# Designing a minibinder for the adenylylsulfate reductase alpha-subunit

The target is the adenylylsulfate reductase alpha-subunit from Actinacidiphila.

Target sequence: MSSSYLRRLADECEGGAGRIRTTTAAAEEAGWEIARQDDGWSFVTSVTDMHARWEALNKVIVGRLHEAAGNFRDSADAFDGTDAATGFDLDFRH

Starting binder: SDVDLGEVFTPEILKGMSKDELKGLLAAVSLFIDAGEKFEKNNAKAYKKSKDKDRKKLYKAAKKWFDSGMKKLSEQAIELQELLEEALA

Backbone model:
Amino acid sequence: MSSSYLRRLADECEGGAGRIRTTTAAAEEAGWEIARQDDGWSFVTSVTDMHARWEALNKVIVGRLHEAAGNFRDSADAFDGTDAATGFDLDFRH
Amino acid sequence: SDVDLGEVFTPEILKGMSKDELKGLLAAVSLFIDAGEKFEKNNAKAYKKSKDKDRKKLYKAAKKWFDSGMKKLSEQAIELQELLEEALA
Repeated sequence: MSSSYLRRLADECEGGAGRIRTTTAAAEEAGWEIARQDDGWSFVTSVTDMHARWEALNKVIVGRLHEAAGNFRDSADAFDGTDAATGFDLDFRH
Repeated sequence: SDVDLGEVFTPEILKGMSKDELKGLLAAVSLFIDAGEKFEKNNAKAYKKSKDKDRKKLYKAAKKWFDSGMKKLSEQAIELQELLEEALA
């Protein structure tokens, strides 16, 4: 596992988070349009709850992807530090 | 626009996440799946109980809305749930 591989994984996490945010915006708009049409509390409540839970899931997904990206970059930095400190005790593996 | 939750959460990305991170994501995914199931049950119940033709039309339109968008997201969430459960096993 190399620092460049770990940084690539971090970039993939950031890209995924960006794409998920875009998808959620479209779904939220569709849900609200239907909610505006209802004059009954049970239908509006069901649509509103679905919308709220999608928004909550999206927030968690995006947060976890950003957190994972940070962890991958921290690991890559650690590997770079270890590689830069190469010296008398090389116990590498492939 | 072309996002698939299964494509975002590759095995490599999942292996790099901690067990606490995986559990938190699994909990959020499970809540979304549950909301989809509850929506379908509540919508079907409201449709069957309603005596108002205009309300029945709205409940039918809500199901069509769900089937055209949110159902696909729920199916992707179920796939992600399975991947998370495997990663935690």

All structures and binding effects here are computed predictions, not measurements.

## Round 1

Problem: What does changing the binder's glutamate 12 to glutamine, in helix 1, do?

Solution: Predicted affinity is about unchanged, so the starting design stays. Glu12 packs against target Leu9, while Gln12 only grazes target Tyr5 and Phe72. The negative charge appears dispensable.

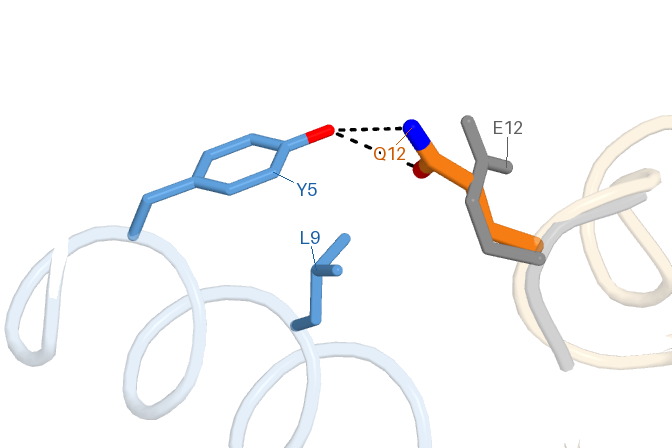
Glutamate 12 to glutamine near target Tyr5 and Leu9, with the old side chain gray (overlaid on the new pose), the new one orange and target residues blue. Throughout, dashed lines are the polar contacts of just the one model drawn; some don't hold up in repeat predictions, and the text doesn't count them.

## Round 2

Problem: How does asparagine 43 to serine, in helix 2, compare with the starting design?

Solution: Predicted affinity is much higher, and Ser43 is kept. Both side chains only brush target Phe43, but binder Phe39 and Ala46 now pack against that ring, and binder Ala35 reaches target Met50. The smaller serine may let the helix settle closer.

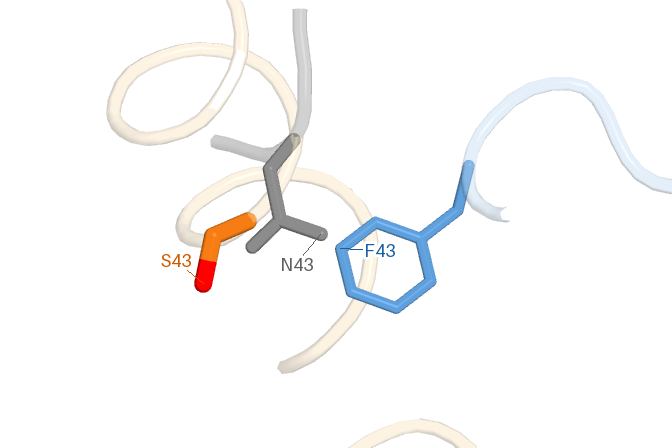
Asparagine 43 to serine beside target Phe43.

## Round 3

Problem: What follows from alanine 28 to valine in helix 2, with leucine 58 to phenylalanine in helix 3?

Solution: The design ranks far lower, and both changes are dropped. Val28 adds target Ala56 to alanine's contacts with Leu57 and Val60. Phe58 leaves target Gln37 and Asp38 for a hydrophobic patch including Ile34, Phe43 and Val47. Either larger residue could crowd the interface despite touching more of it.

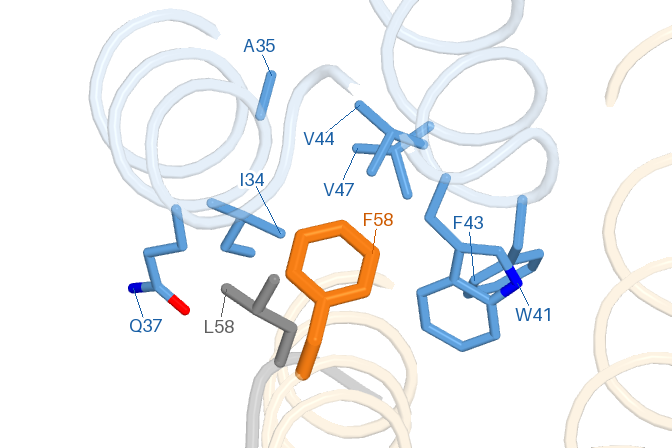
Leucine 58 to phenylalanine among target Ile34, Trp41, Phe43 and Val47.

## Round 4

Problem: Suppose serine 43 to asparagine accompanies leucine 58 to isoleucine. What happens?

Solution: A much weaker binder is expected, so neither is kept. Asn43 presses on target Phe43, while binder Ala46 loses that contact. Ile58 retains target Gln37 and Asp38 but loses Trp41. Round 2 suggests that asparagine alone could explain the decline, leaving isoleucine's share uncertain.

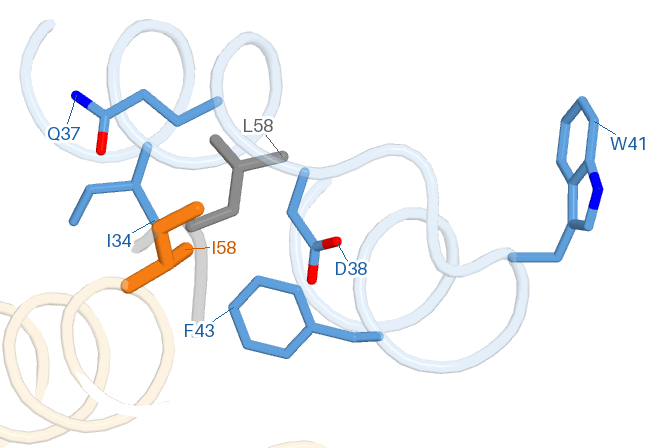
Leucine 58 to isoleucine near target Gln37, Asp38 and Trp41.

## Round 5

Problem: How does phenylalanine 66 to methionine, in helix 3, fare?

Solution: Predicted affinity is far lower, and Phe66 stays. Both residues touch target Met50, but binder Phe39 loses its contact there. The rigid ring may support neighboring side chains better than flexible methionine does.

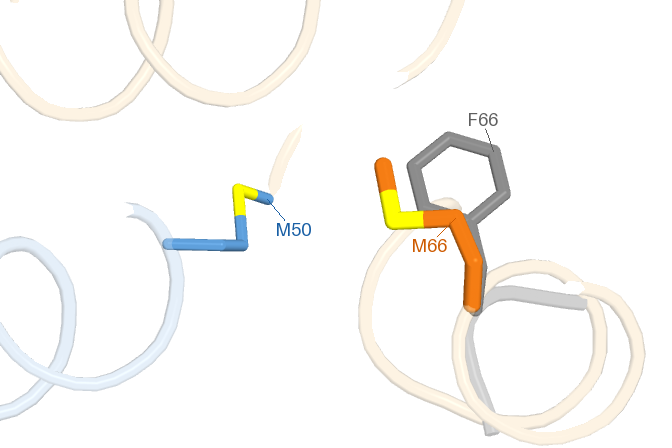
Phenylalanine 66 to methionine beside target Met50.

## Round 6

Problem: What comes of isoleucine 13 to valine in helix 1, plus alanine 35 to aspartate in helix 2?

Solution: The pair ranks lower and is discarded. Val13 keeps target Cys13 but loses Phe72. Asp35 forms a salt bridge with target Arg53 but loses Met50. Lost hydrophobic packing at either position may outweigh the new charge pairing.

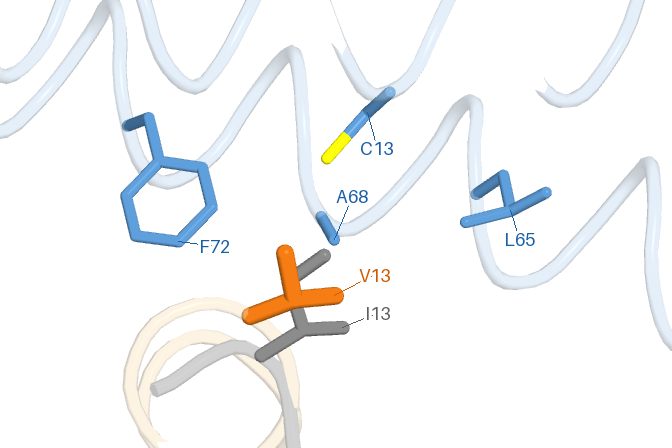
Isoleucine 13 to valine near target Cys13 and Phe72.

## Round 7

Problem: Consider alanine 62 to phenylalanine in helix 3 and leucine 73 to methionine in helix 4. What is the effect?

Solution: The design ranks far lower, and neither change survives. Ala62 sits against target Ile34 and Phe43, and Leu73 against target Trp54. The variant cannot be placed reliably, so its contacts are unknown. A ring may not fit alanine's space, though methionine could also contribute.

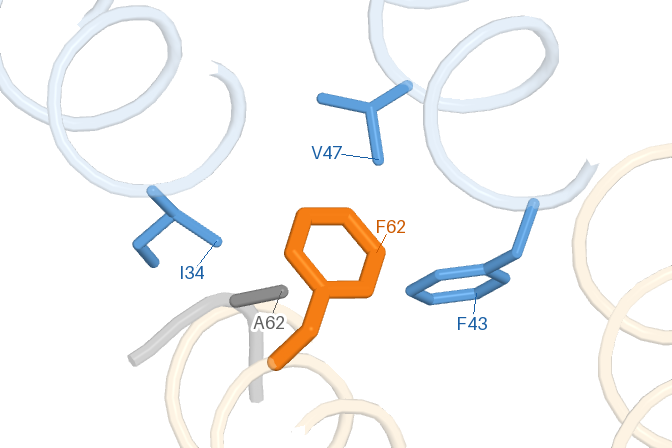
Alanine 62 to phenylalanine near target Ile34, Phe43 and Val47.

## Round 8

Problem: How do leucine 25 to methionine and isoleucine 33 to valine, both in helix 2, affect the design?

Solution: A stronger binder is expected, and both changes carry forward. Leu25 touches target Val60, whereas the longer Met25 reaches Ile61 and Arg64. Position 33 has no consistent target contact either way. Methionine is the likelier cause, but this round cannot separate them.

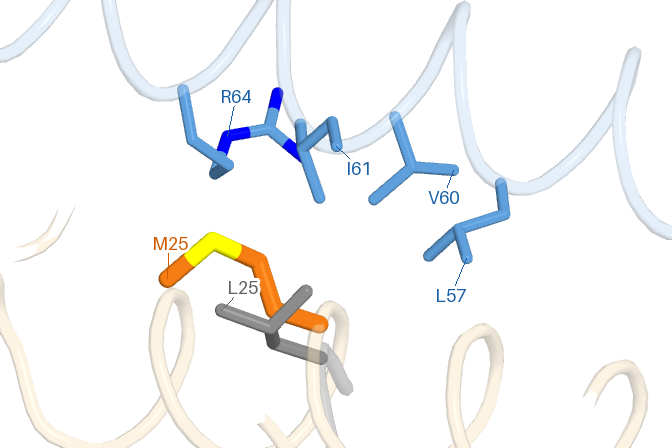
Leucine 25 to methionine near target Val60, Ile61 and Arg64.

## Round 9

Problem: What results from glycine 6 to valine in the opening loop, with glycine 24 to glutamate in helix 2?

Solution: Predicted affinity is higher, making this the best design so far. Position 6 makes no lasting target contact before or after. Gly24 barely meets target Val60, while Glu24 packs against it and forms a salt bridge with target Arg64. Glutamate also suits helices better than glycine, though neither change is tested alone.

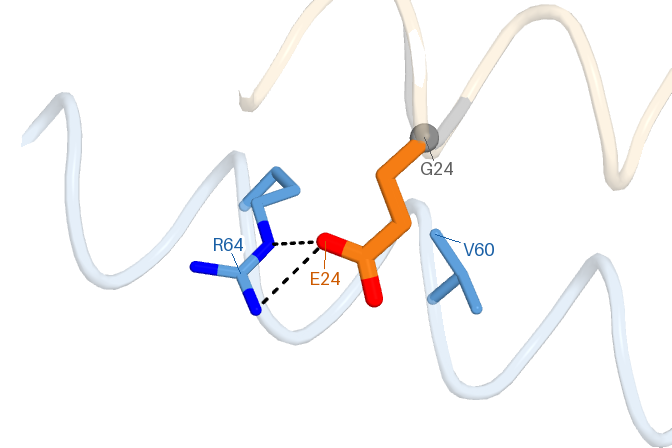
Glycine 24 to glutamate beside target Val60 and Arg64.

## Round 10

Problem: Does leucine 31 to alanine, in helix 2, matter?

Solution: The design ranks about level, and Leu31 stays. Leucine lies against target Arg53, which alanine scarcely reaches, so this contact seems to contribute little.

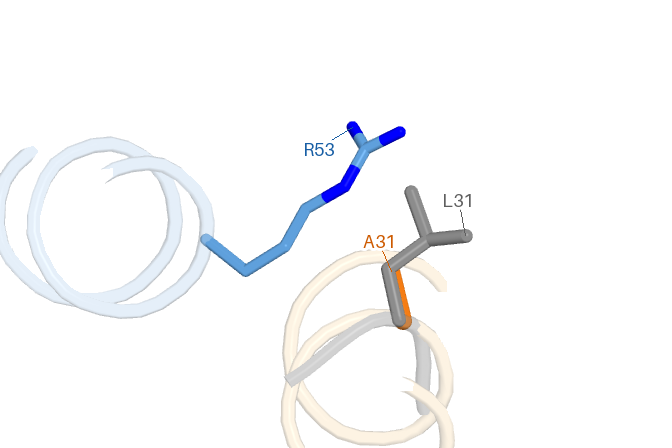
Leucine 31 to alanine beside target Arg53.

## Round 11

Problem: What happens with leucine 5 to valine in the opening loop and isoleucine 13 to phenylalanine in helix 1?

Solution: Predicted affinity is much lower, and both are rejected. The binder shifts: position 5 trades target Ile20 and Trp54 for Leu9 and Ile61, while position 13 trades target Cys13 for Met1 and Ala68. Either size change could disturb how this end of the binder sits.

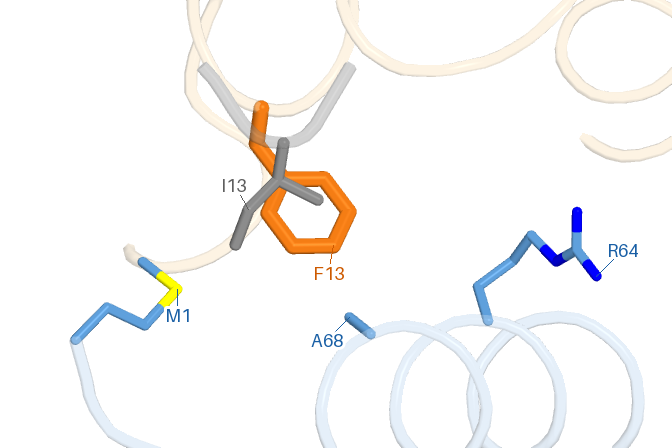
Isoleucine 13 to phenylalanine near target Met1, Arg64 and Ala68, with the old binder overlaid on the new pose.

## Round 12

Problem: Where does phenylalanine 32 to tryptophan in helix 2, with leucine 58 to phenylalanine, rank?

Solution: It ranks far lower, so both changes go. Trp32 keeps phenylalanine's contacts with target Met50, Arg53, Trp54 and Leu57, adding a hydrogen bond to Met50's backbone. Phe58 gains target Ile34 and Phe43 but loses Trp41. Its presence in round 3 makes Phe58 suspect, without clearing tryptophan.

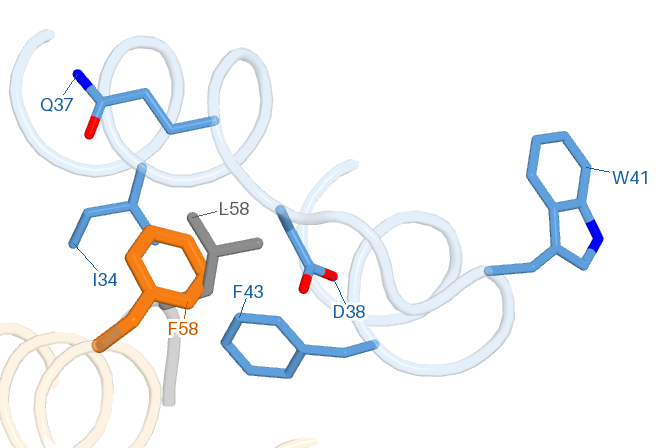
Leucine 58 to phenylalanine near target Ile34, Trp41 and Phe43.

## Round 13

Problem: What does methionine 17 to phenylalanine, in the loop before helix 2, do?

Solution: Predicted affinity is essentially the same, and Met17 remains. Both residues pack against target Arg64, Leu65 and Ala68, suggesting room for either hydrophobic shape.

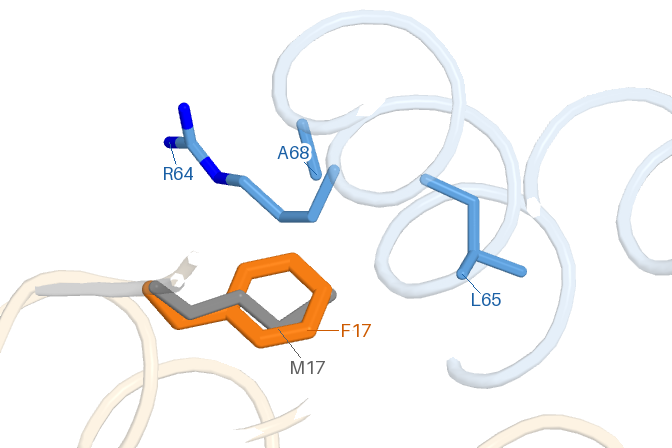
Methionine 17 to phenylalanine beside target Arg64, Leu65 and Ala68.

## Round 14

Problem: How does methionine 25 to leucine compare with the best design so far?

Solution: A weaker binder is expected, so Met25 stays. Leucine touches target Val60 instead of Ile61 and Arg64. This single change supports the inference that methionine's reach helps in round 8.

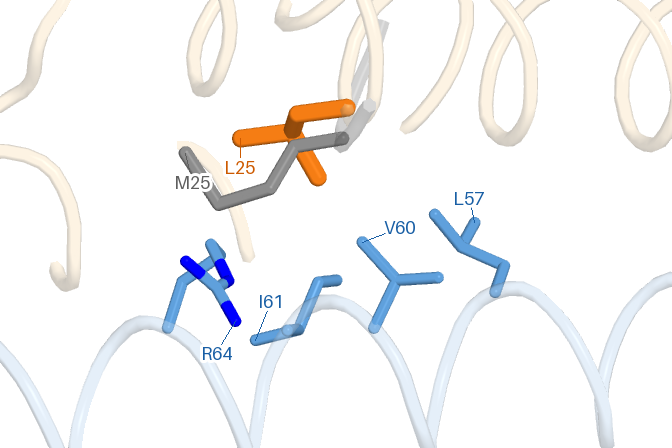
Methionine 25 to leucine near target Val60, Ile61 and Arg64.

## Round 15

Problem: What is the effect of valine 3 to glutamate, in the opening loop?

Solution: The ranking barely moves, and Val3 is retained. Glu3 gives up valine's packing against target Arg19, Ile20 and Thr23. Binder Asp4 and Glu7 form salt bridges with target Arg19, perhaps compensating.

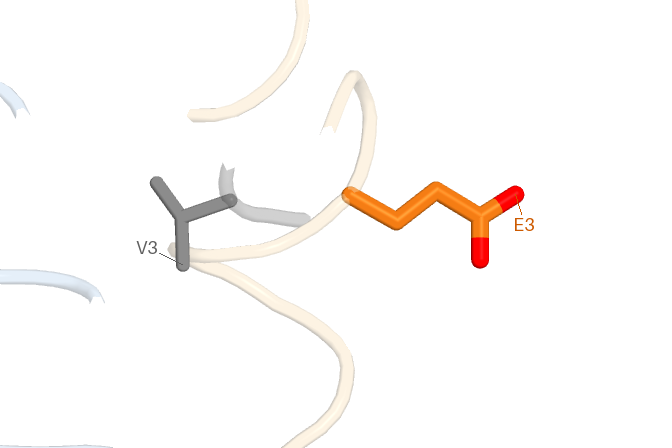
Valine 3 to glutamate, with the old binder overlaid on the new pose and no target residue near enough to draw.

## Round 16

Problem: How does glutamate 12 to isoleucine, with alanine 28 to leucine, turn out?

Solution: Predicted affinity is far lower, and neither is adopted. Ile12 touches target Phe72 instead of Leu9. Leu28 keeps target Val60 but loses Leu57, and binder Leu5 and Val8 lose target Ile20. As in round 3, bulk at position 28 may prevent close approach, but its effect is not isolated.

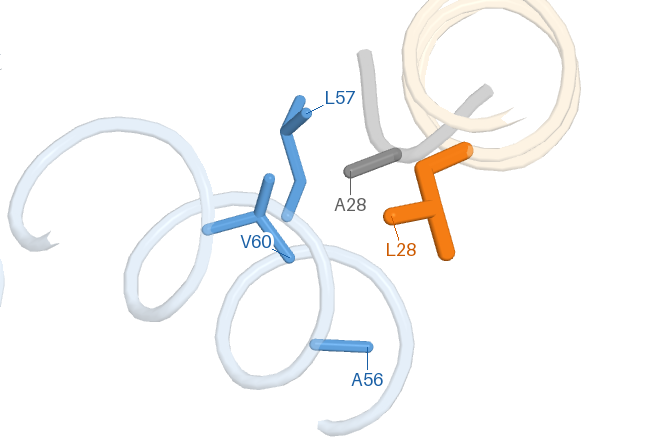
Alanine 28 to leucine near target Ala56, Leu57 and Val60.

## What this target wants

The best design comes from round 9 and ranks far above the start, with a confidently predicted interface. It carries Val6, Glu24, Met25, Val33 and Ser43.

Final binder: SDVDLVEVFTPEILKGMSKDELKEMLAAVSLFVDAGEKFEKNSAKAYKKSKDKDRKKLYKAAKKWFDSGMKKLSEQAIELQELLEEALA

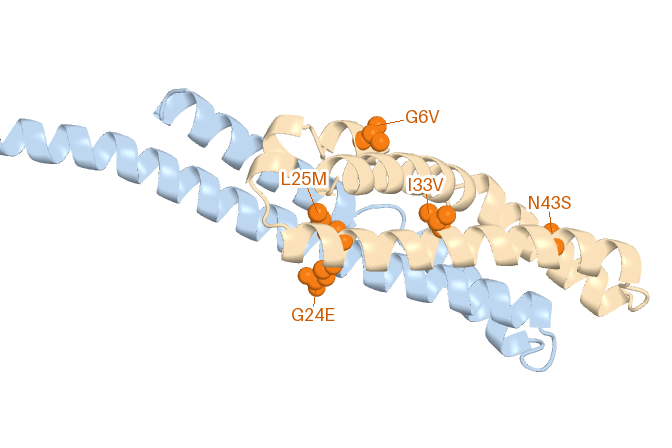
The final complex, with the target pale blue, the binder pale orange and side chains that differ from the start as orange spheres.

The predictions favor a long, mostly hydrophobic interface. Binder Phe32, Phe39, Trp65, Phe66 and Met70 surround target Met50, while binder Leu5, Phe9 and Ile13 cover target Ile20, Ile61 and Cys13, respectively.

The clearest preferences in the binder are small serine at 43, an aromatic ring at 66 and long methionine at 25. Glutamate at 24, paired with target Arg64, probably helps. Positions 3, 17 and 31 tolerate the changes tried, and position 12 accepts glutamine.

Paired changes argue more tentatively for keeping alanine at 28, 35 and 62, leucine at 5 and 58, and isoleucine at 13. The predictions discourage adding bulk where the helices already sit close, or trading hydrophobic packing near target Met50 for a salt bridge.